Reading a minibinder interface, swap by swap

The target, a DinB-like domain-containing protein from Cytophagales: MKQLTLVLFLTFAGQLYAQDAPKSEFAKDFSPAWTTSTDIAVQVAEAMPENLYDFKPNDSSMTFREQIVHMAYTAYFLTTYFSQENKPAYDQPDMSTNTKEEVVQYLRDNIVKATEKINALSDDQMNEEVKVFSGKMMKRYMAIYFVQDHLTNHRAKANLYIRINNIKPPEYGFF

The starting minibinder, 74 residues long: VSDENSPEASELIFLLYEHHDGGSKELIKLIKKIAKKTSEEDFIRILKKALKAPDIDSVLDILRAAAADADDDD

Predicted structure:
């Protein structure tokens, strides 16, 4: 019992730390906030029952599924877009026929990819100026900060969908 | 149209989905169809027109018309 529990915990902890360590001072300081925000996003995606995954508050809103897929895709897309010269094409998938479990796994996978992009950037790269969608120039680390702001916006919306259905959403946490 | 969107097209797609709460199923389907069947220049023009539309119904009408025109050009 104790030995099996210890092995599972160490294996899980090893997987969490298998990602490359942050190369930049920004990413080192940012990592607790990013980890907290992305952990909450996954918990939100897990908290909605599968039979409610296509709930939407009104006809002009995305469904809960669409919120999660967009959040997942844009975490990957934005971190990649701002981290490299060869810009990725915007190609958000339609996951309307996927199970809840597949959508949640898609979110986990894209969080891993996004985190790898953030952690791979050097101090010099983080301090380079990049053009953001408004046309403004800013330091890359500020564009990376925007990725979390965008994630927070969508996970907050998804959280509200859960409350609208009289389900207690995940606890808000500080890093 | 190439299998890869230009940076300008990708920015416009992101903004379009963001303005309509992250992209609905029909919106995604129409965008992918138009991107595959039109030139880059025409695709960007269509996206800019859609982004100026006042609501999602108008966006979808613009994109449905563009998708229909793309089928006829084949």
């Amino acid at each position: 019992m104790k030995q099996l529990t210890l092995v599972l915990f160490l294996t899980f902890a090893g997987q969490l730390y298998a990602q490359d360590a942050p190369k930049s001072e920004f990413a080192k300081d940012f990592s607790p906030a990013w980890t907290t925000s992305t952990d909450i996003a996954v918990q939100v995606a897990e908290a909605m029952p599968e039979n409610l995954y296509d709930f939407k508050p009104n006809d002009s809103s995305m469904t809960f599924r669409e919120q999660i897929v967009h959040m997942a895709y844009t975490a990957y897309f934005l971190t990649t877009y701002f981290s490299q010269e060869n810009k990725p094409a915007y190609d958000q998938p339609d996951m309307s026929t996927n199970t809840k479990e597949e959508v949640v796994q898609y979110l986990r996978d894209n969080i891993v990819k996004a985190t790898e992009k953030i952690n791979a950037l050097s101090d010099d790269q983080m301090n380079e100026e990049v053009k953001v969608f408004s046309g403004k120039m800013m330091k890359r680390y500020m564009a990376i900060y925007f990725v979390q702001d965008h994630l927070t916006n969508h996970r907050a919306k998804a959280n509200l969908y859960i409350r609208i259905n009289n389900i207690k959403p995940p606890e808000y946490g500080f890093f | 149209v190439s299998d890869e969107n230009s940076p300008e097209a990708s920015e416009l797609i992101f903004l379009l989905y963001e303005h309509h709460d992250g992209g609905s199923k029909e919106l995604i389907k129409l965008i992918k169809k138009i991107a595959k069947k039109t030139s880059e220049e025409d695709f960007i023009r269509i996206l800019k027109k859609a982004l100026k539309a006042p609501d999602i119904d108008s966006v979808l009408d613009i994109l449905r018309a563009a998708a229909a025109d793309a089928d006829d050009d084949d």

The site combines target helices carrying H70, H150, H154 and a hydrophobic patch around F77 and L78, a strand bearing F133, and loops around M62 and Y90. The binder faces it with its first two helices and adjoining loops. All structures and outcomes here are model predictions, untested by experiment.

Each mutant is compared with the baseline, the best design so far. Swaps are always in the binder, and the residues they contact are the target's.

Problem. Y17 in helix 1 rests against Y90 and Q92, while K32 in helix 2 forms a salt bridge with D91 and a hydrogen bond to the Q92 backbone. Is Y17W/K32D a stronger binder, a weaker binder, or no change?

Solution. Weaker, by prediction, with no reliable placement on the target. Aspartate would plausibly repel D91, though the bulkier tryptophan may contribute.

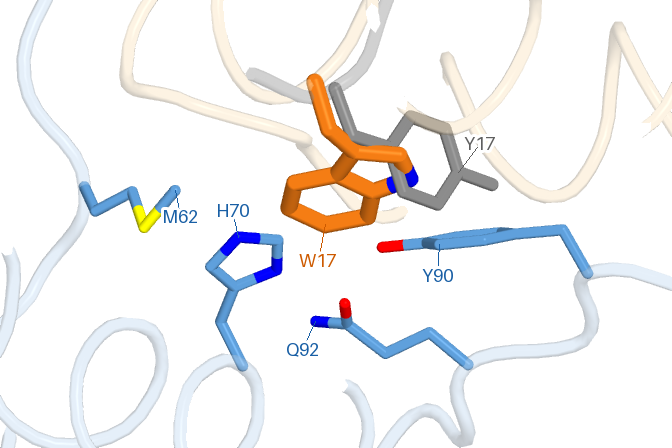
Y17W near target M62, H70, Y90 and Q92; close-ups show old side chains gray, new ones orange and target residues blue. Throughout, dashed lines are the polar contacts of just the one model drawn; the text follows the consensus of the predictions, so the two can differ.

Problem. I13 in helix 1 touches Y90, and loop residue G22 hydrogen-bonds to H70 through its backbone. How does I13M/G22M rate as a modification?

Solution. Harmful to predicted binding. M13 still meets Y90, but M22 loses the H70 bond and only grazes M62, and binder I28 leaves Q92. The loop may need glycine's flexibility.

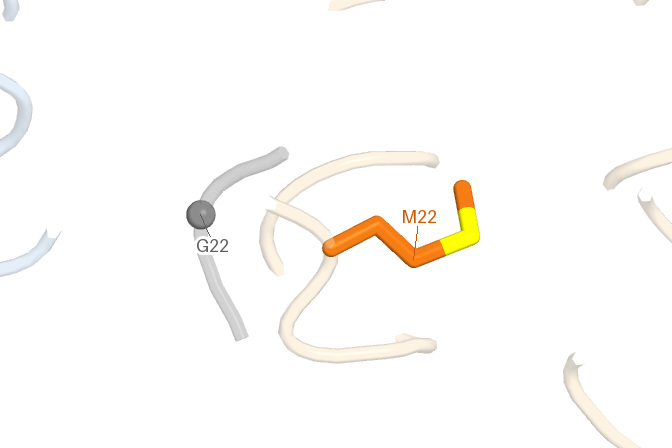
G22M, with the old binder laid onto the new pose.

Problem. Loop residue E4 brushes A89. F14 in helix 1 nestles among T74, L78, Y90, F133 and H150. K25 in helix 2 touches D94 and S96, its backbone bonding to E66. Is E4A/F14K/K25L affinity-enhancing, affinity-reducing or affinity-neutral?

Solution. Strongly affinity-reducing in the model, which finds no convincing pose. Burying lysine's charge in a largely hydrophobic pocket is the likeliest culprit.

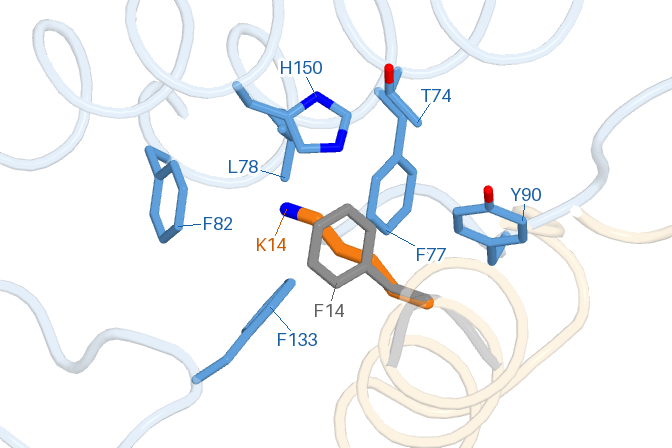
F14K laid onto the earlier pose, among target residues including L78, Y90 and F133.

Problem. F14 fills that pocket, and Y17 lies against Y90 and Q92. Where does F14P/Y17E belong: stronger, weaker or unchanged?

Solution. Far weaker, as computed, and its placement is uncertain. Both aromatic rings disappear, and proline probably disrupts helix 1.

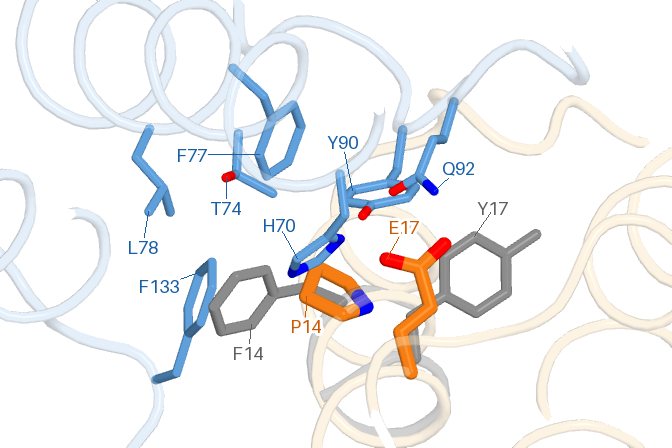
F14P/Y17E laid onto the earlier pose, near target residues including L78, Y90 and Q92.

Problem. Loop residue D3 has no lasting contact, and S24 in helix 2 just reaches E66. How would you rate D3L/S24V?

Solution. Highly beneficial, the model predicts, and this becomes the baseline. L3 settles on A89, V24 fits against M62 and E66, and binder G22 gains a backbone bond with S60. The added hydrophobic contact seemingly outweighs losing the K25 bond to E66 and the I28 and K32 contacts with Q92.

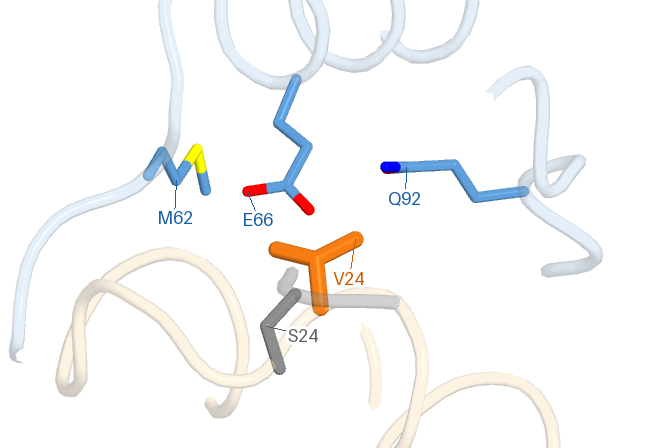
S24V beside target M62, E66 and Q92.

Problem. E11 in helix 1 hydrogen-bonds to Y81 and touches F133, F14 occupies its pocket, and I56 in helix 4 meets S60. Which affinity category fits E11D/F14Y/I56M?

Solution. Sharply affinity-reducing, by prediction. D11 keeps its partners, but Y14 loses T74 and H150, and M56 scarcely reaches S60. Binder P7 and S10 also lose packing, though D21 gains hydrogen bonds. Tyrosine's hydroxyl may fit the pocket poorly.

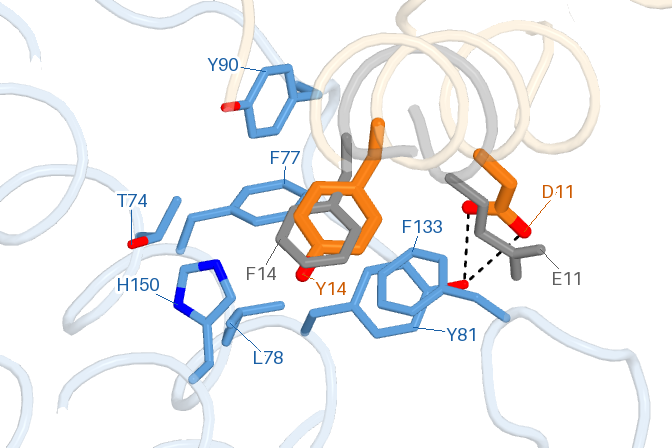
F14Y and E11D near target residues including T74, Y81, F133 and H150.

Problem. E18 in helix 1 hydrogen-bonds to H70, H150 and H154, and V24 lies against M62 and E66. Is E18D/V24T stronger, weaker or unchanged?

Solution. A much weaker predicted binder. D18 keeps the hydrogen bonds but stops packing against H150, while T24 retains valine's partners. The binder's Y17–H70, G22–S60 and I28–D94 contacts vanish. Perhaps the shorter acid reaches the histidines only by shifting the binder.

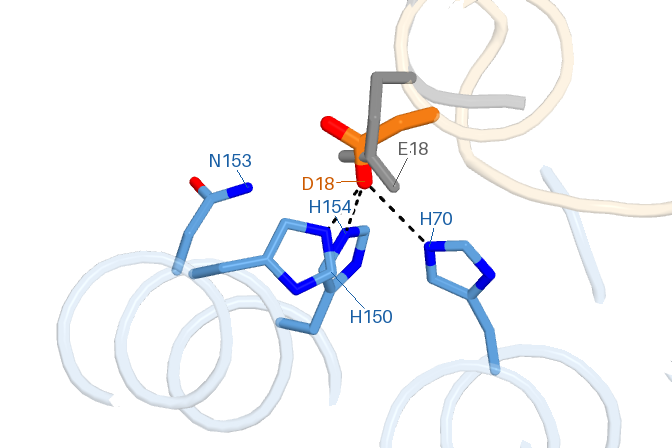
E18D facing target H70, H150, N153 and H154.

Problem. S10 in helix 1 sits against F77 and Y90, bonding to the Y90 backbone, and E18 engages the histidines. How does S10F/E18N rate?

Solution. Very harmful, most likely, with no dependable pose predicted. Phenylalanine may crowd serine's niche, and asparagine lacks glutamate's reach and charge.

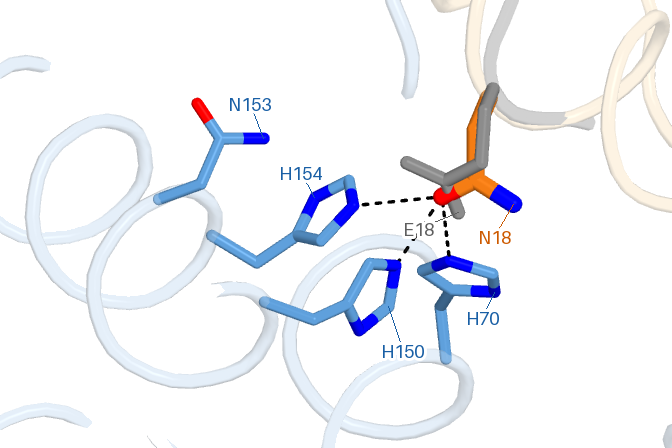
E18N facing target H70, H150, N153 and H154.

Problem. E11 contacts Y81 and F133, while E18 bonds to the histidine cluster. How would you categorise E11A/E18F?

Solution. Strongly affinity-reducing, as modelled, and the binder cannot be placed with confidence. Neither new side chain can make glutamate's hydrogen bonds, which probably explains the loss.

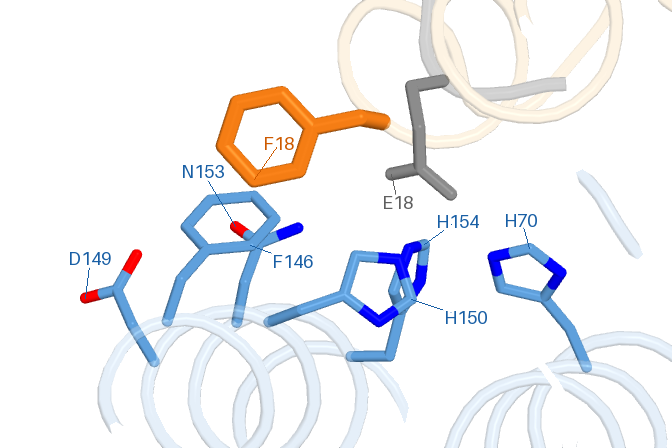
E18F among target residues including H70, H150 and H154.

Problem. Loop residue D21 now forms a salt bridge with K157, and K32 forms one with D91. Which bin takes D21G/K32R?

Solution. Stronger binder, by prediction, and the new baseline. G21 gives up the salt bridge but bonds backbone to backbone with M62. R32 keeps D91 and also bonds to the Q92 backbone. Glycine's flexibility and arginine's extra hydrogen-bond donors could both help.

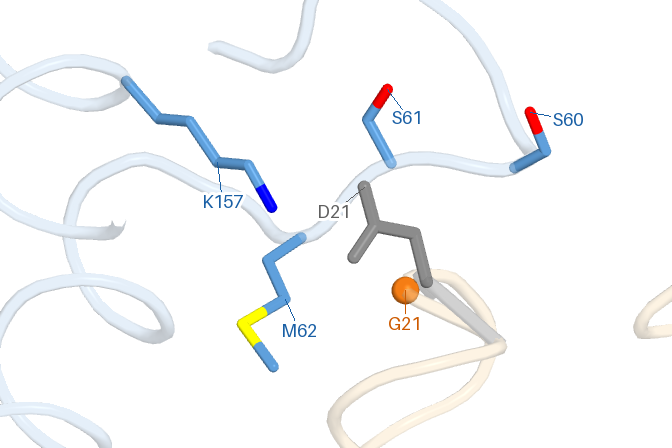
D21G near target S60, S61, M62 and K157.

Problem. P7 in helix 1 touches Y81 and K87, V24 meets M62 and E66, and R32 holds D91 and Q92. How would you rate P7A/V24A/R32K?

Solution. Very harmful to computed binding. A7 loses Y81, A24 loses M62, and K32 loses Q92. Binder K25 gains a bond to S96, but G21 and G22 lose their backbone bonds. The smaller side chains probably loosen the fit together.

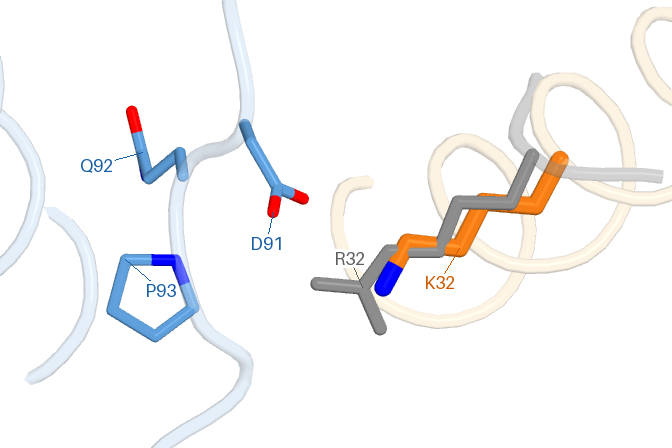
R32K beside target D91, Q92 and P93.

Problem. E4 skims K87 and A89, and Y17 lies among H70, Y90 and Q92. Does E4D/Y17W enhance, reduce or preserve affinity?

Solution. Predicted affinity falls steeply. D4 brushes only A89, W17 keeps only Y90, and the glycine backbone bonds go, as does binder S10's contact with F77. Tryptophan accompanies a loss again, suggesting that it fits poorly here.

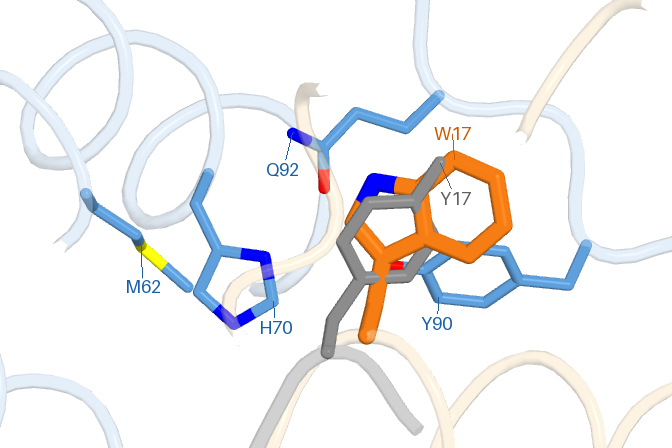
Y17W near target M62, H70, Y90 and Q92.

Problem. F14 sits in the pocket and E18 at the histidines. Is F14Q/E18T stronger, weaker or unchanged?

Solution. Far weaker, the model says, with no trustworthy pose. Glutamine brings polarity into the pocket, and threonine is probably too short to span the histidines.

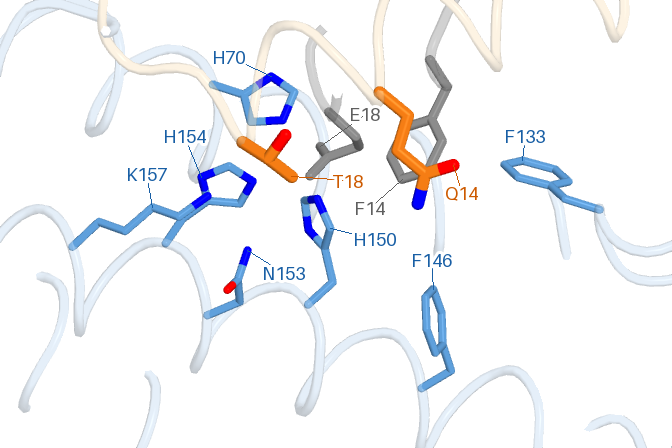
F14Q/E18T laid onto the earlier pose, near target residues including H70, F133, H150 and H154.

Problem. I13 touches Y90, and I28 in helix 2 rests on D94. How does I13L/I28Y rate?

Solution. Very harmful, by prediction. L13 keeps Y90, but Y28 leaves D94 and hardly reaches Q92. Binder Y17 loses H70, and the glycine backbone bonds disappear. The larger ring may displace helix 2.

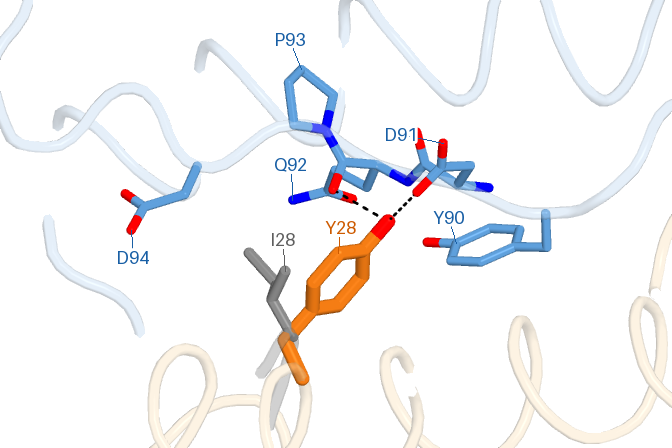
I28Y beside target Y90 through D94.

Problem. F14 spans its pocket, and Y17 contacts H70, Y90 and Q92. Which category fits F14V/Y17L?

Solution. Strongly affinity-reducing, as computed. V14 retains only Y90 and F133, and L17 only Y90. Hydrophobicity alone seems insufficient without the rings' size and shape.

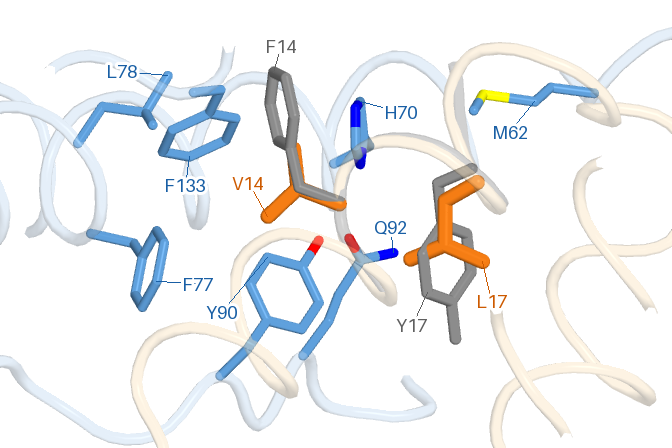
F14V/Y17L near target residues including H70, L78, Y90 and F133.

Problem. E4 grazes K87 and A89, while neither its loop neighbour N5 nor L15 in helix 1 has a lasting contact. Which bin takes E4N/N5T/L15F?

Solution. Stronger binder, by prediction, so all these swaps stay. N4 has no stable partner, T5 brushes A89 and Y90, and F15 lies against F133. Binder L3 gains D91 and E11 bonds to the S134 backbone, although G21 loses its M62 bond. The new aromatic contact is a plausible contributor.

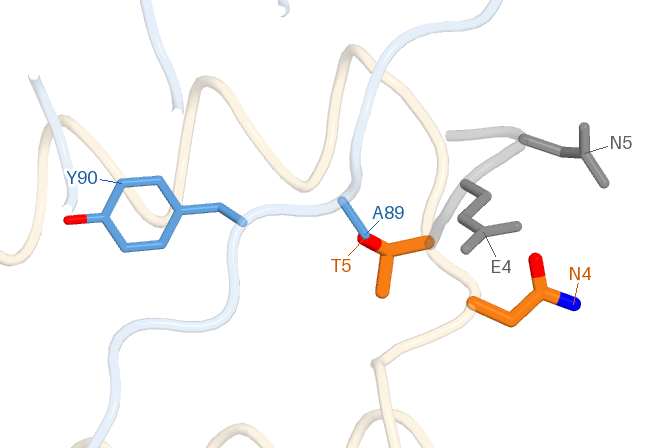
N5T and E4N near target A89 and Y90, with the old binder laid onto the new pose.

The best design overall is D3L/E4N/N5T/L15F/D21G/S24V/K32R, predicted to bind far better than the start, with a confidently modelled interface.

Its sequence: VSLNTSPEASELIFFLYEHHGGGVKELIKLIRKIAKKTSEEDFIRILKKALKAPDIDSVLDILRAAAADADDDD

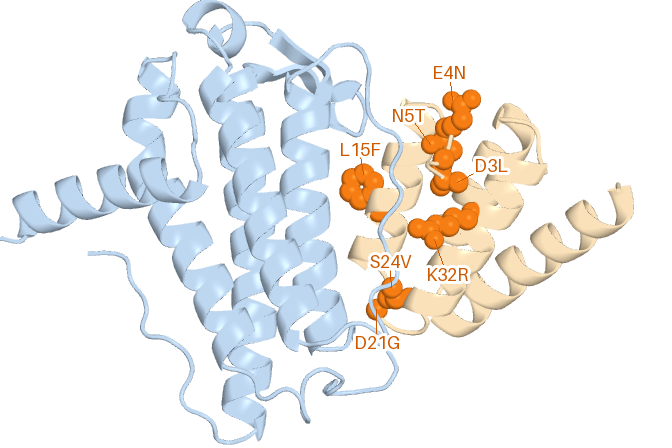
The final complex, with the target pale blue, the binder pale orange and side chains that differ from the start as orange spheres.

What does this target want? No swap was tested alone, so each preference is an inference. The predictions favor a helix carrying phenylalanine at binder position 14 for the pocket, tyrosine at 17 against target Y90, and glutamate at 18 for target H70, H150 and H154. Around that core they favor small, polar S10, along with P7, E11 and I13, and a further ring at 15 against target F133.

At the edges, they favor leucine at 3, glycines at 21 and 22 near the target's S60 loop, compact hydrophobic residues at 24 and 28, and arginine at 32 opposite target D91. They argue against charge, added polarity or smaller side chains at 14, tryptophan at 17, replacing glutamate at 18, bulk at 10, 22 or 28, and an acid at 32.